# Reading a nanobody interface on integration host factor

The binder covers a mostly helical surface of integration host factor, a DNA-bending protein, here from Collinsella. Polar and charged side chains line one stretch of helix, beside a more hydrophobic patch. The binder is a nanobody that reaches this surface with its CDR3 loop. All structures and outcomes here are computed, and none has been confirmed by experiment.

Target sequence, possibly a single domain: MDEFDELSDAEIDALTEMDEMGKGIPNPIPLLTKEERSAASQKAIETRRTRMRLKREMKEGNLSVAAAIELPVMRRMKVFEFIRAIPGIGPNRAREFMLANSIADNRRVGGLSKHRRAQVIALGGER

Starting nanobody: QVQLQESGGGLVQAGGSLRLSCAASGGTSSIKAMGWFRQAPGKEREFVAASNWSSGNTYYADSVRGRFTISRDNAKNTVYLEMNSLKPEDTAVYYCAATLVYLSGSLQSDLFIFWGQGTQVTVSS

Predicted structure:
């Protein structure tokens, strides 16, 4: 079970984005105590840092797409963000791929069908 | 399909020792790290120990440091958790886990893809 299941994807994204901009934690996430918000913020920060490292390893060729797409920590990442980490795949090509395969802009890695997961893996080449 | 099989759990007196084993089979050449998590009733699953496959670097939760030792038998694709000086609070189901990425620093459960069925460890006072 993913330890972040208690927070929505939107809540995790918001906490991560605000922390990245140097603003600290925004107004309390609804229905959470101050202690729960602080713990949730630390988990979100840790998840973001882990994803950044894994994307770097993908870009460097040290982590295959086939391996990366199976990691639970990647499940809630947007497909566009994930695909851009594939070596040689810039923003334009990632968008073209998503359009060609009818993948919605808001689709997350964990929401990909088996067929679309195979297409993403194939985009990464021979792994 | 990577499959993990734990063994070695059981009942032991406080202060005693147990050795857990986890044998990996299937497509094991892709495994980069293996380790152990545990979950007591009513509590969240928590990290215990892990080892990177090739580098041998090891990681321990503060609660078990100095008492537990993780090791690996390269020939058998097996990791071990030697648990010494056991305490009642170590009572839990222990799960073996494996991942396709090398570990560095943070050891979140969501880095681990493959999980065993778990083995019960009960430490009586």
């Amino acid at each position: 079970m993913d330890e972040f299941d208690e927070l929505s994807d939107a809540e995790i994204d918001a906490l991560t984005e605000m922390d990245e901009m140097g603003k600290g934690i925004p107004n309390p996430i609804p229905l959470l105590t101050k202690e729960e918000r602080s713990a949730a913020s630390q988990k979100a920060i840790e998840t973001r840092r882990t994803r950044m490292r894994l994307k770097r390893e993908m870009k460097e060729g040290n982590l295959s797409v086939a391996a990366a797409i199976e990691l639970p920590v990647m499940r809630r990442m947007k497909v566009f963000e994930f695909i851009r980490a594939i070596p040689g795949i810039g923003p334009n090509r990632a968008r073209e791929f998503m359009l060609a395969n009818s993948i919605a802009d808001n689709r997350r890695v964990g929401g990909l069908s088996k067929h679309r997961r195979a297409q993403v893996i194939a985009l990464g080449g021979e792994r | 399909q990577v499959q993990l099989q734990e063994s070695g759990g059981g009942l032991v007196q406080a202060g005693g020792s147990l050795r857990l084993s986890c044998a990996a089979s299937g497509g094991t050449s892709s495994i980069k790290a293996m380790g152990w998590f545990r979950q007591a009733p009513g509590k969240e699953r928590e990290f215990v120990a892990a080892s990177n496959w090739s580098s041998g670097n090891t990681y321990y939760a503060d609660s078990v440091r100095g008492r537990f030792t993780i090791s690996r038998d390269n020939a058998k694709n097996t990791v071990y958790l030697e648990m010494n000086s056991l305490k009642p609070e170590d009572t839990a189901v222990y799960y073996c886990a494996a991942t396709l990425v090398y570990l560095s620093g943070s050891l979140q459960s969501d880095l681990f893809i493959f999980w065993g069925q778990g083995t019960q460890v009960t430490v009586s006072s």

Numbering runs sequentially along each chain rather than following an antibody scheme. At the start, binder S106, Q108 and L111 face the target's E46, T47 and T50, while Y102 and S104 meet target R53. Binder L100, V101, D110 and I113 cover the patch formed by target L54, L63, A67 and E70 through V73.

Each candidate is compared with the working design, the best so far. Substitutions are always in the binder, and lie in CDR3 unless noted.

## CDR3 along the polar helix

Problem 1. What does S106M+I113Y do to the starting design?

Solution. The modelled interface deteriorates sharply. S106 had hydrogen-bonded to target E46, and I113 had rested against target E70 and L71. Methionine lacks serine's hydroxyl and tyrosine needs more room, but the candidate has no reliable placement, so neither substitution can be singled out.

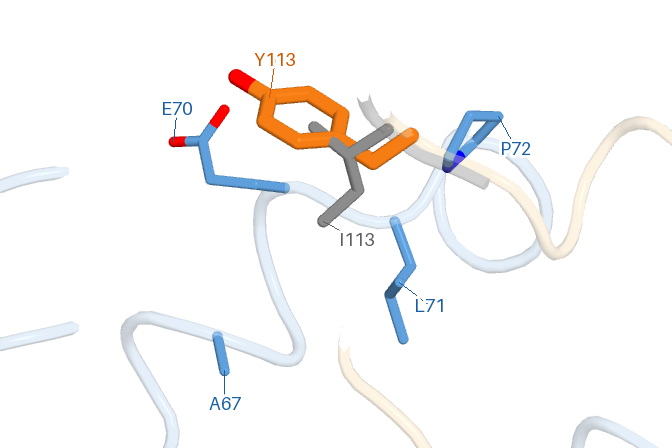
I113Y near target A67, E70, L71 and P72, with the old side chain gray, the new one orange and target residues blue. Throughout, dashed lines are the polar contacts of just the one model drawn; only those that persist from model to model count as bonds in the text.

Problem 2. How does L107F, an aromatic ring in place of leucine, fare?

Solution. It is predicted to boost binding. Both side chains only graze target E46, and binder S104 loses its hydrogen bond to target R53, so the contacts do not explain the gain. An effect on loop shape is possible. L107F joins the working design.

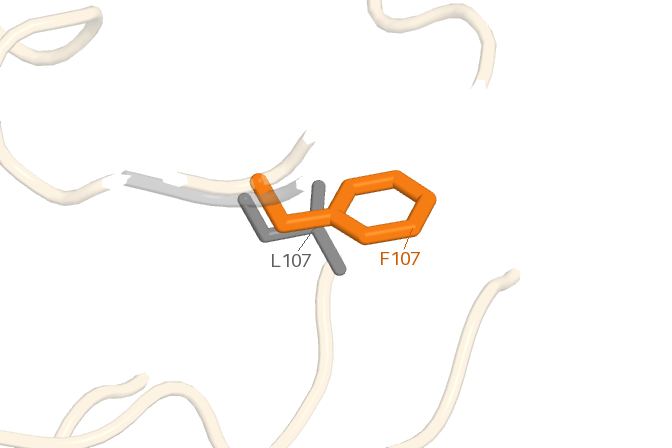
L107F, with no target residue near enough to draw.

Problem 3. What follows from introducing an acid with Q108D?

Solution. The modelled interaction gets weaker. Q108 lay against target E46 and T50 and hydrogen-bonded to T47 and T50. The shorter aspartate gives up these contacts and sits near the like charge of E46, while binder S106 loses its bond to E46. New salt bridges from D108 and D110 to target K43 apparently fail to compensate.

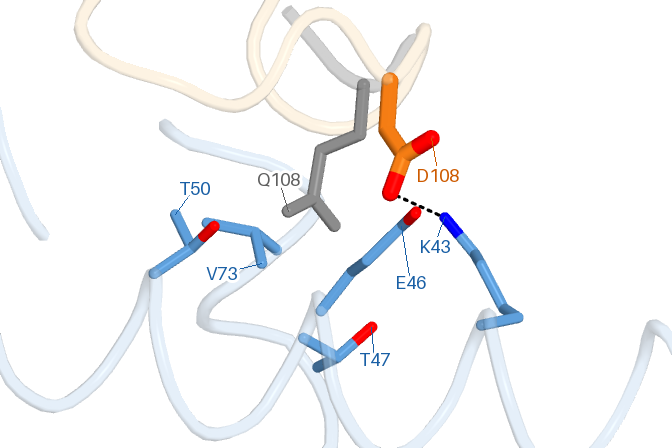
Q108D among target K43, E46, T47, T50 and V73.

Problem 4. What happens with S55G+Q108R, which alters both CDR2 and CDR3?

Solution. This candidate comes out far behind in the prediction. Binder position 55 makes no lasting target contact as serine or glycine. R108 forms a salt bridge with target E46, lies along K43 and hydrogen-bonds to T47 and the K43 backbone. However, glutamine's contacts with T50 are gone, and the nanobody docks differently.

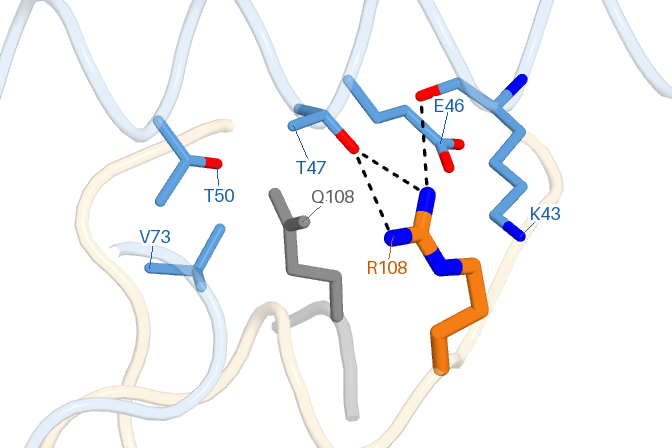
Q108R with target K43, E46, T47, T50 and V73.

Problem 5. And Q108R alone?

Solution. It is predicted to diminish binding greatly, so the previous loss did not require S55G. Arginine makes the same contacts with target K43, E46 and T47, again leaving T50, and the pose again shifts. An attractive charge pair may be worth little if the binder must sit differently to form it.

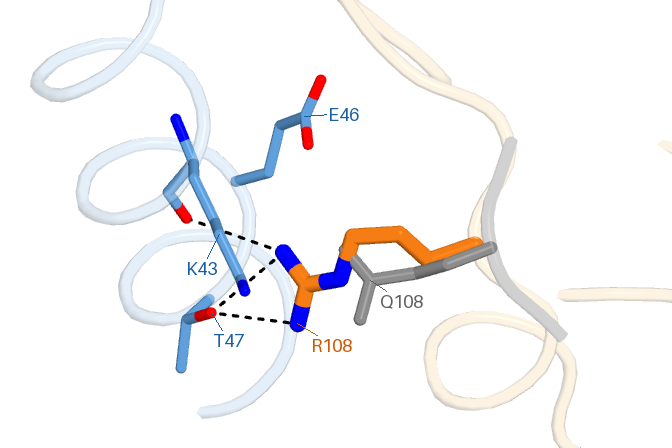
Q108R near target K43, E46 and T47, with the old binder laid onto the new pose.

Problem 6. How do two aromatic replacements, D110Y+L111F, affect the interface?

Solution. The modelled interaction gets much weaker, and no dependable pose emerges. D110 had nestled against target P72 and V73, sharing a backbone-to-backbone hydrogen bond with V73, while L111 covered target T50. The rings may crowd this region, though their separate effects are unknown.

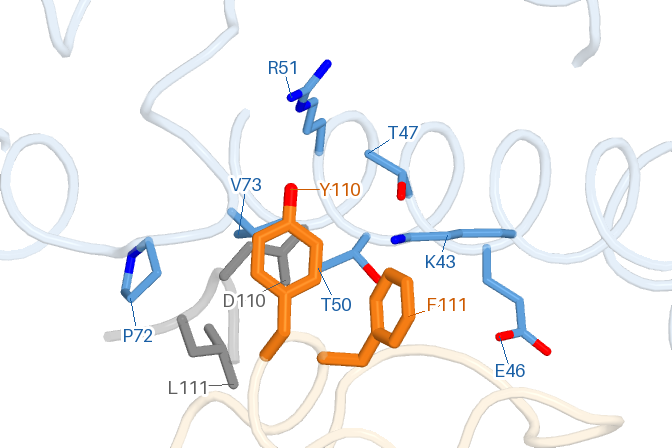
D110Y+L111F, with target residues including T47, T50, P72 and V73.

Problem 7. What is the effect of lysine, in Q108K?

Solution. Predicted binding diminishes sharply, and the binder cannot be placed with confidence. Lysine could in principle pair with target E46, but it cannot both donate and accept hydrogen bonds as glutamine can. Disruption of the bonds to target T47 and T50 is plausible, though unconfirmed.

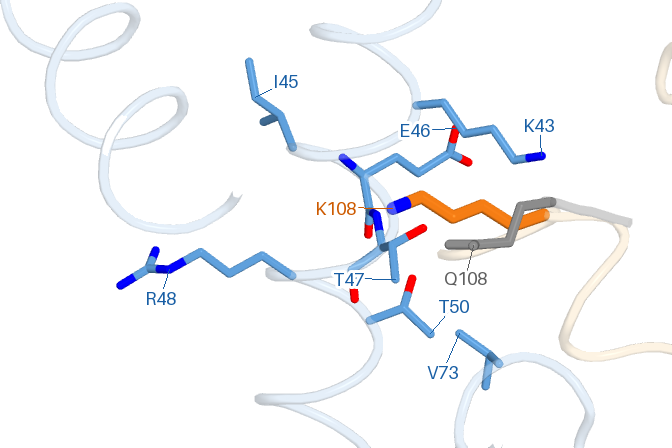
Q108K laid onto the earlier design's pose, near target residues including K43, E46, T47 and T50.

## The middle of the loop and its flanks

Problem 8. Where does S104D+D110F leave the design?

Solution. It comes out far behind in the prediction. D104 keeps serine's contact with target R53 and adds a salt bridge, but approaches the negative target E57. F110 retains the backbone bond to target V73 while trading P72 for T47 and T50. Binder S106 loses its bonds to E46 and T50, and Q108 stops resting on E46. The new contacts seem to cost established ones, and either substitution could be responsible.

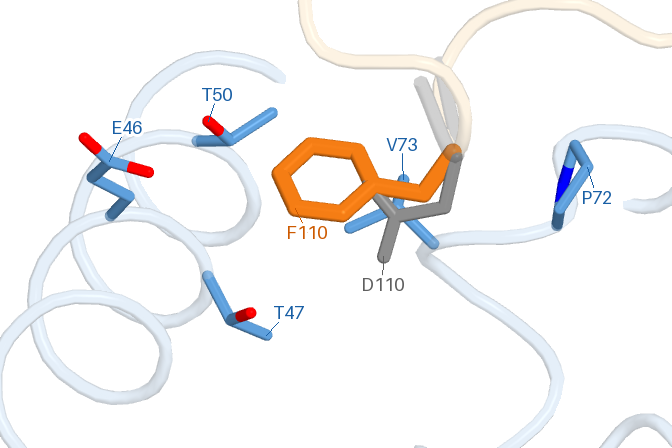
D110F beside target E46, T47, T50, P72 and V73.

Problem 9. What does the added charge of S109E do?

Solution. The modelled interaction is essentially unchanged. Neither serine nor glutamate holds a contact with the target, which probably explains why the charge is tolerated. The working design keeps serine.

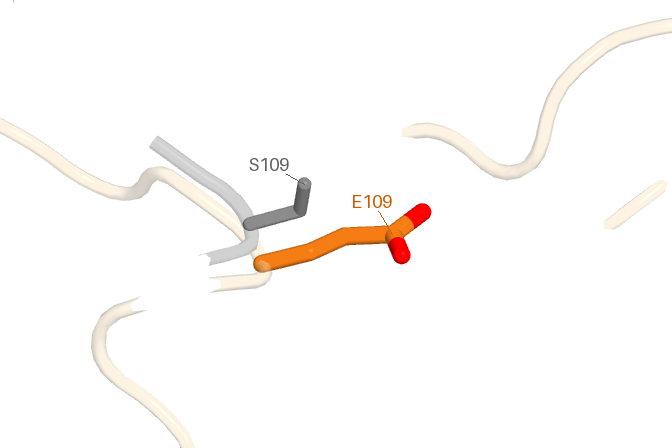
S109E, with no target residue within drawing range.

Problem 10. How does T99D+S104F perform?

Solution. The modelled interface deteriorates badly, leaving no trustworthy pose. T99 had only brushed target L71, and S104 had leaned on target R53. A charge beside the hydrophobic patch or a large ring replacing a small serine could each be disruptive, and this candidate cannot distinguish them.

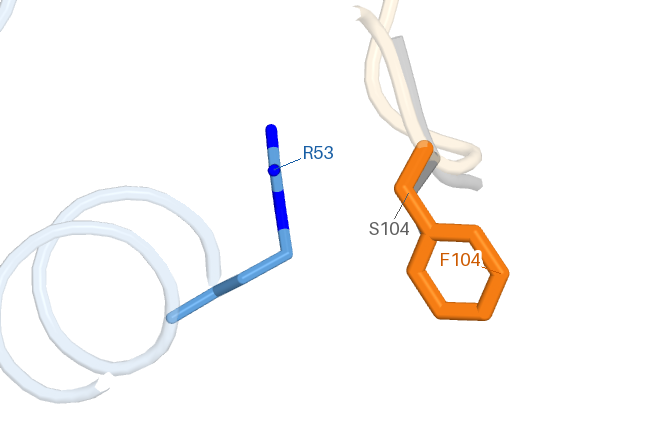
S104F laid onto the earlier design's pose, next to target R53.

Problem 11. What results from the hydrophobic swap D110I?

Solution. It is predicted to diminish binding severely, with no convincing docking. Aspartate's neighbors, target P72 and V73, are nonpolar, so isoleucine might look suitable. Yet tyrosine and phenylalanine here also appeared in much poorer candidates. Aspartate may support the loop shape that presents its backbone to V73.

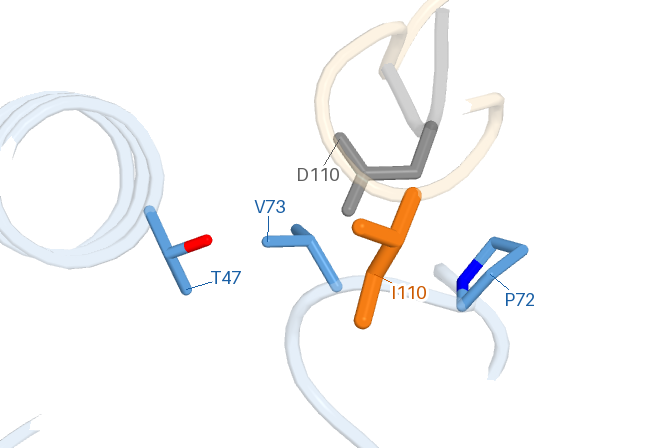
D110I near target T47, P72 and V73.

## The hydrophobic patch and the helix beside it

Problem 12. What does Y102D+I113Y bring?

Solution. The modelled interaction becomes far weaker. Y102 scarcely reached target R53, whereas D102 makes a backbone hydrogen bond to it, and binder S104 regains its own bond there. Y113 contacts and hydrogen-bonds to target E70 but loses isoleucine's contact with L71. That lost nonpolar packing may matter, although I113Y is never tested alone.

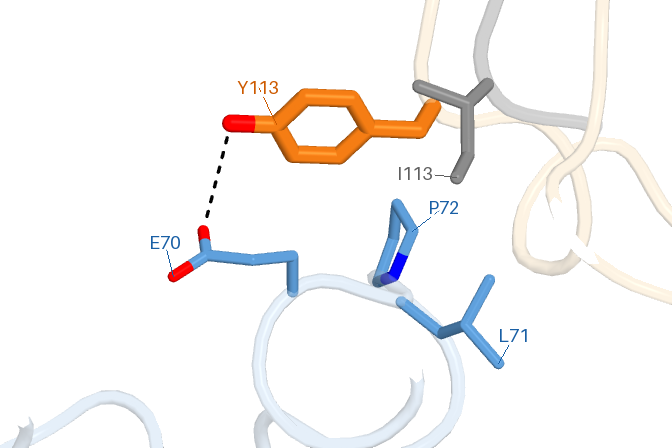
I113Y with target E70, L71 and P72.

Problem 13. How do the larger side chains of L100R+V101Y fare?

Solution. The pair comes out behind in the prediction. R100 leaves leucine's partner, target A67, for a salt bridge with E70. Y101 keeps valine's contacts with target L63 and L71, reaches L54 and hydrogen-bonds to E57. Meanwhile, binder S104 loses contact with R53, and the S106 bond to E46 and Q108 bond to T47 disappear. Gains at one end of the loop seem to unsettle the rest.

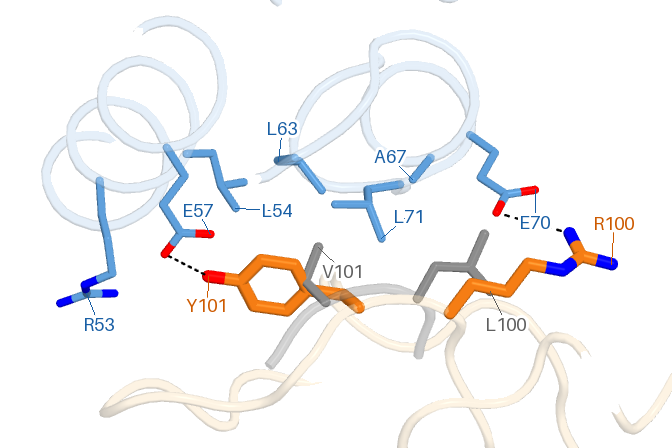
L100R+V101Y among target L54, E57, L63, A67, E70 and L71.

Problem 14. What changes with S106H?

Solution. The modelled interface deteriorates. Serine hydrogen-bonded to target E46 and T50, whereas histidine merely rests on E46. In this arrangement of the loop, a small hydroxyl probably fits those partners better than a ring.

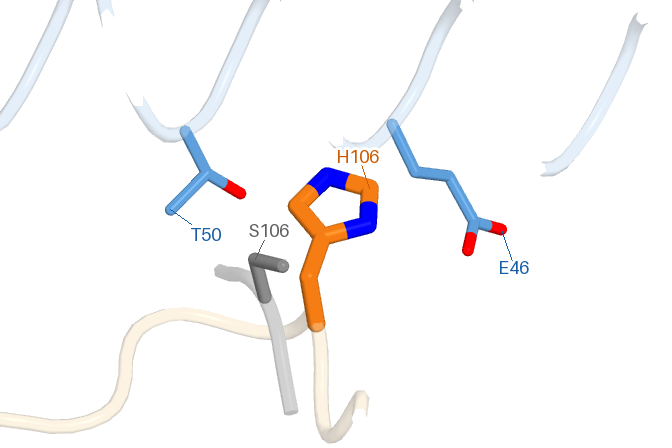
S106H beside target E46 and T50.

Problem 15. What is the outcome of L100N+Q108H?

Solution. Predicted binding diminishes greatly. N100 stays against target A67 and adds a hydrogen bond to its backbone. H108 touches target E46 but loses glutamine's hold on T47 and T50, and binder S106 loses its bond to E46. The thinner polar network is a plausible cause, but so is replacing a nonpolar leucine.

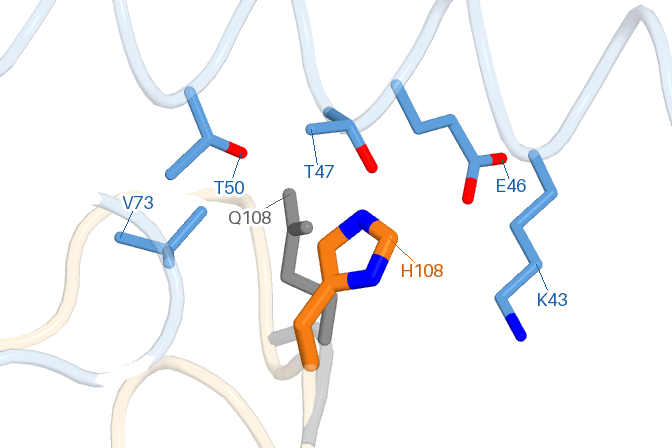
Q108H near target K43, E46, T47, T50 and V73.

Problem 16. How does Y102W+Q108R compare with the working design?

Solution. It comes out far ahead in the prediction, and both substitutions are carried forward. Tyrosine hardly touched target R53, and W102 has no persistent target contact. R108 now lies against target T47 and T50 and hydrogen-bonds to T47, without the E46 salt bridge it formed earlier. Binder L103 gains packing on R53 and L54, and L111 also reaches L54. S104 no longer packs against R53, and S106 loses its bonds to E46 and T50.

Q108R alone did far worse, so Y102W makes the difference when arginine is present. Tryptophan may reshape the loop so that the leucines settle onto the helix, but its effect without Q108R is unknown.

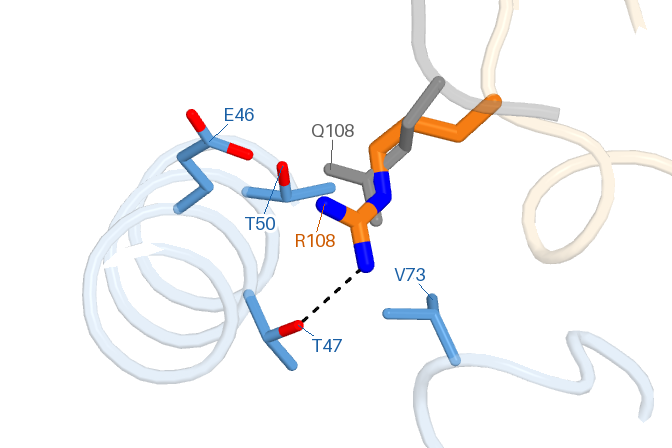
Q108R with target E46, T47, T50 and V73.

Problem 17. Starting from this working design, what does L103Y+R108N do?

Solution. The modelled interaction gets much weaker, and the pose becomes uncertain. L103 had covered target R53 and L54, while R108 spanned target T47 and T50. Tyrosine may be too bulky or asparagine too short, and their effects cannot be separated.

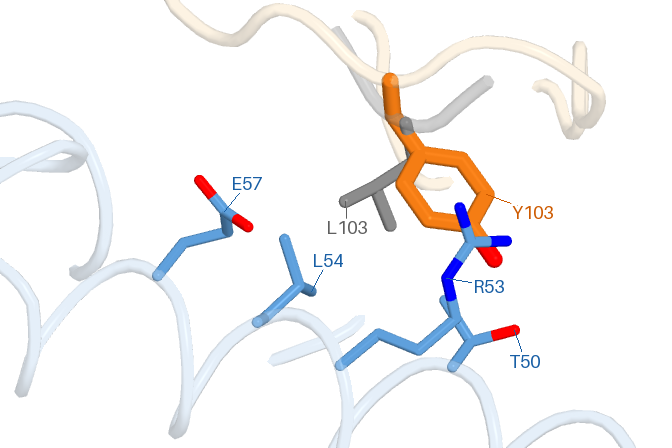
L103Y laid onto the earlier design's pose, near target T50, R53, L54 and E57.

## The whole interface

The best design carries Y102W+L107F+Q108R. It is confidently placed and is predicted to bind far better than the start.

Its sequence: QVQLQESGGGLVQAGGSLRLSCAASGGTSSIKAMGWFRQAPGKEREFVAASNWSSGNTYYADSVRGRFTISRDNAKNTVYLEMNSLKPEDTAVYYCAATLVWLSGSFRSDLFIFWGQGTQVTVSS

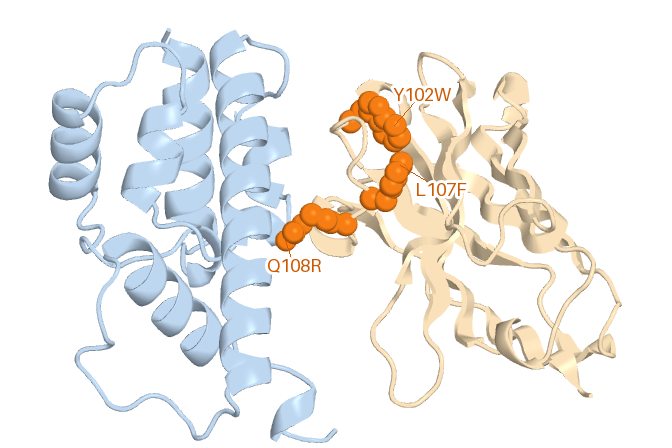
The final complex, with the target pale blue, the binder pale orange and side chains that differ from the start as orange spheres.

The predictions favor aliphatic side chains across the target's nonpolar surface. Binder L100 sits on target A67, V101 on L54, L63 and L71, L103 on R53 and L54, L111 on T50 and L54, and I113 on E70 and L71. Most of these rest on contact evidence and paired substitutions, so their individual importance is uncertain.

Among polar positions, the predictions favor aspartate at binder 110, with its backbone bonded to target V73, and serine at 104, whose backbone bonds to R53. Serine also beats histidine at 106. Position 108 does best when it engages both target T47 and T50, as glutamine alongside Y102 or, better, arginine alongside W102. The aromatic W102 and F107 appear to help indirectly, and position 109 tolerates glutamate.

The predictions argue against hydrophobic replacements for D110, added bulk at the loop's close contacts, and salt bridges to target K43, E46, R53 or E70 that come at the expense of existing contacts.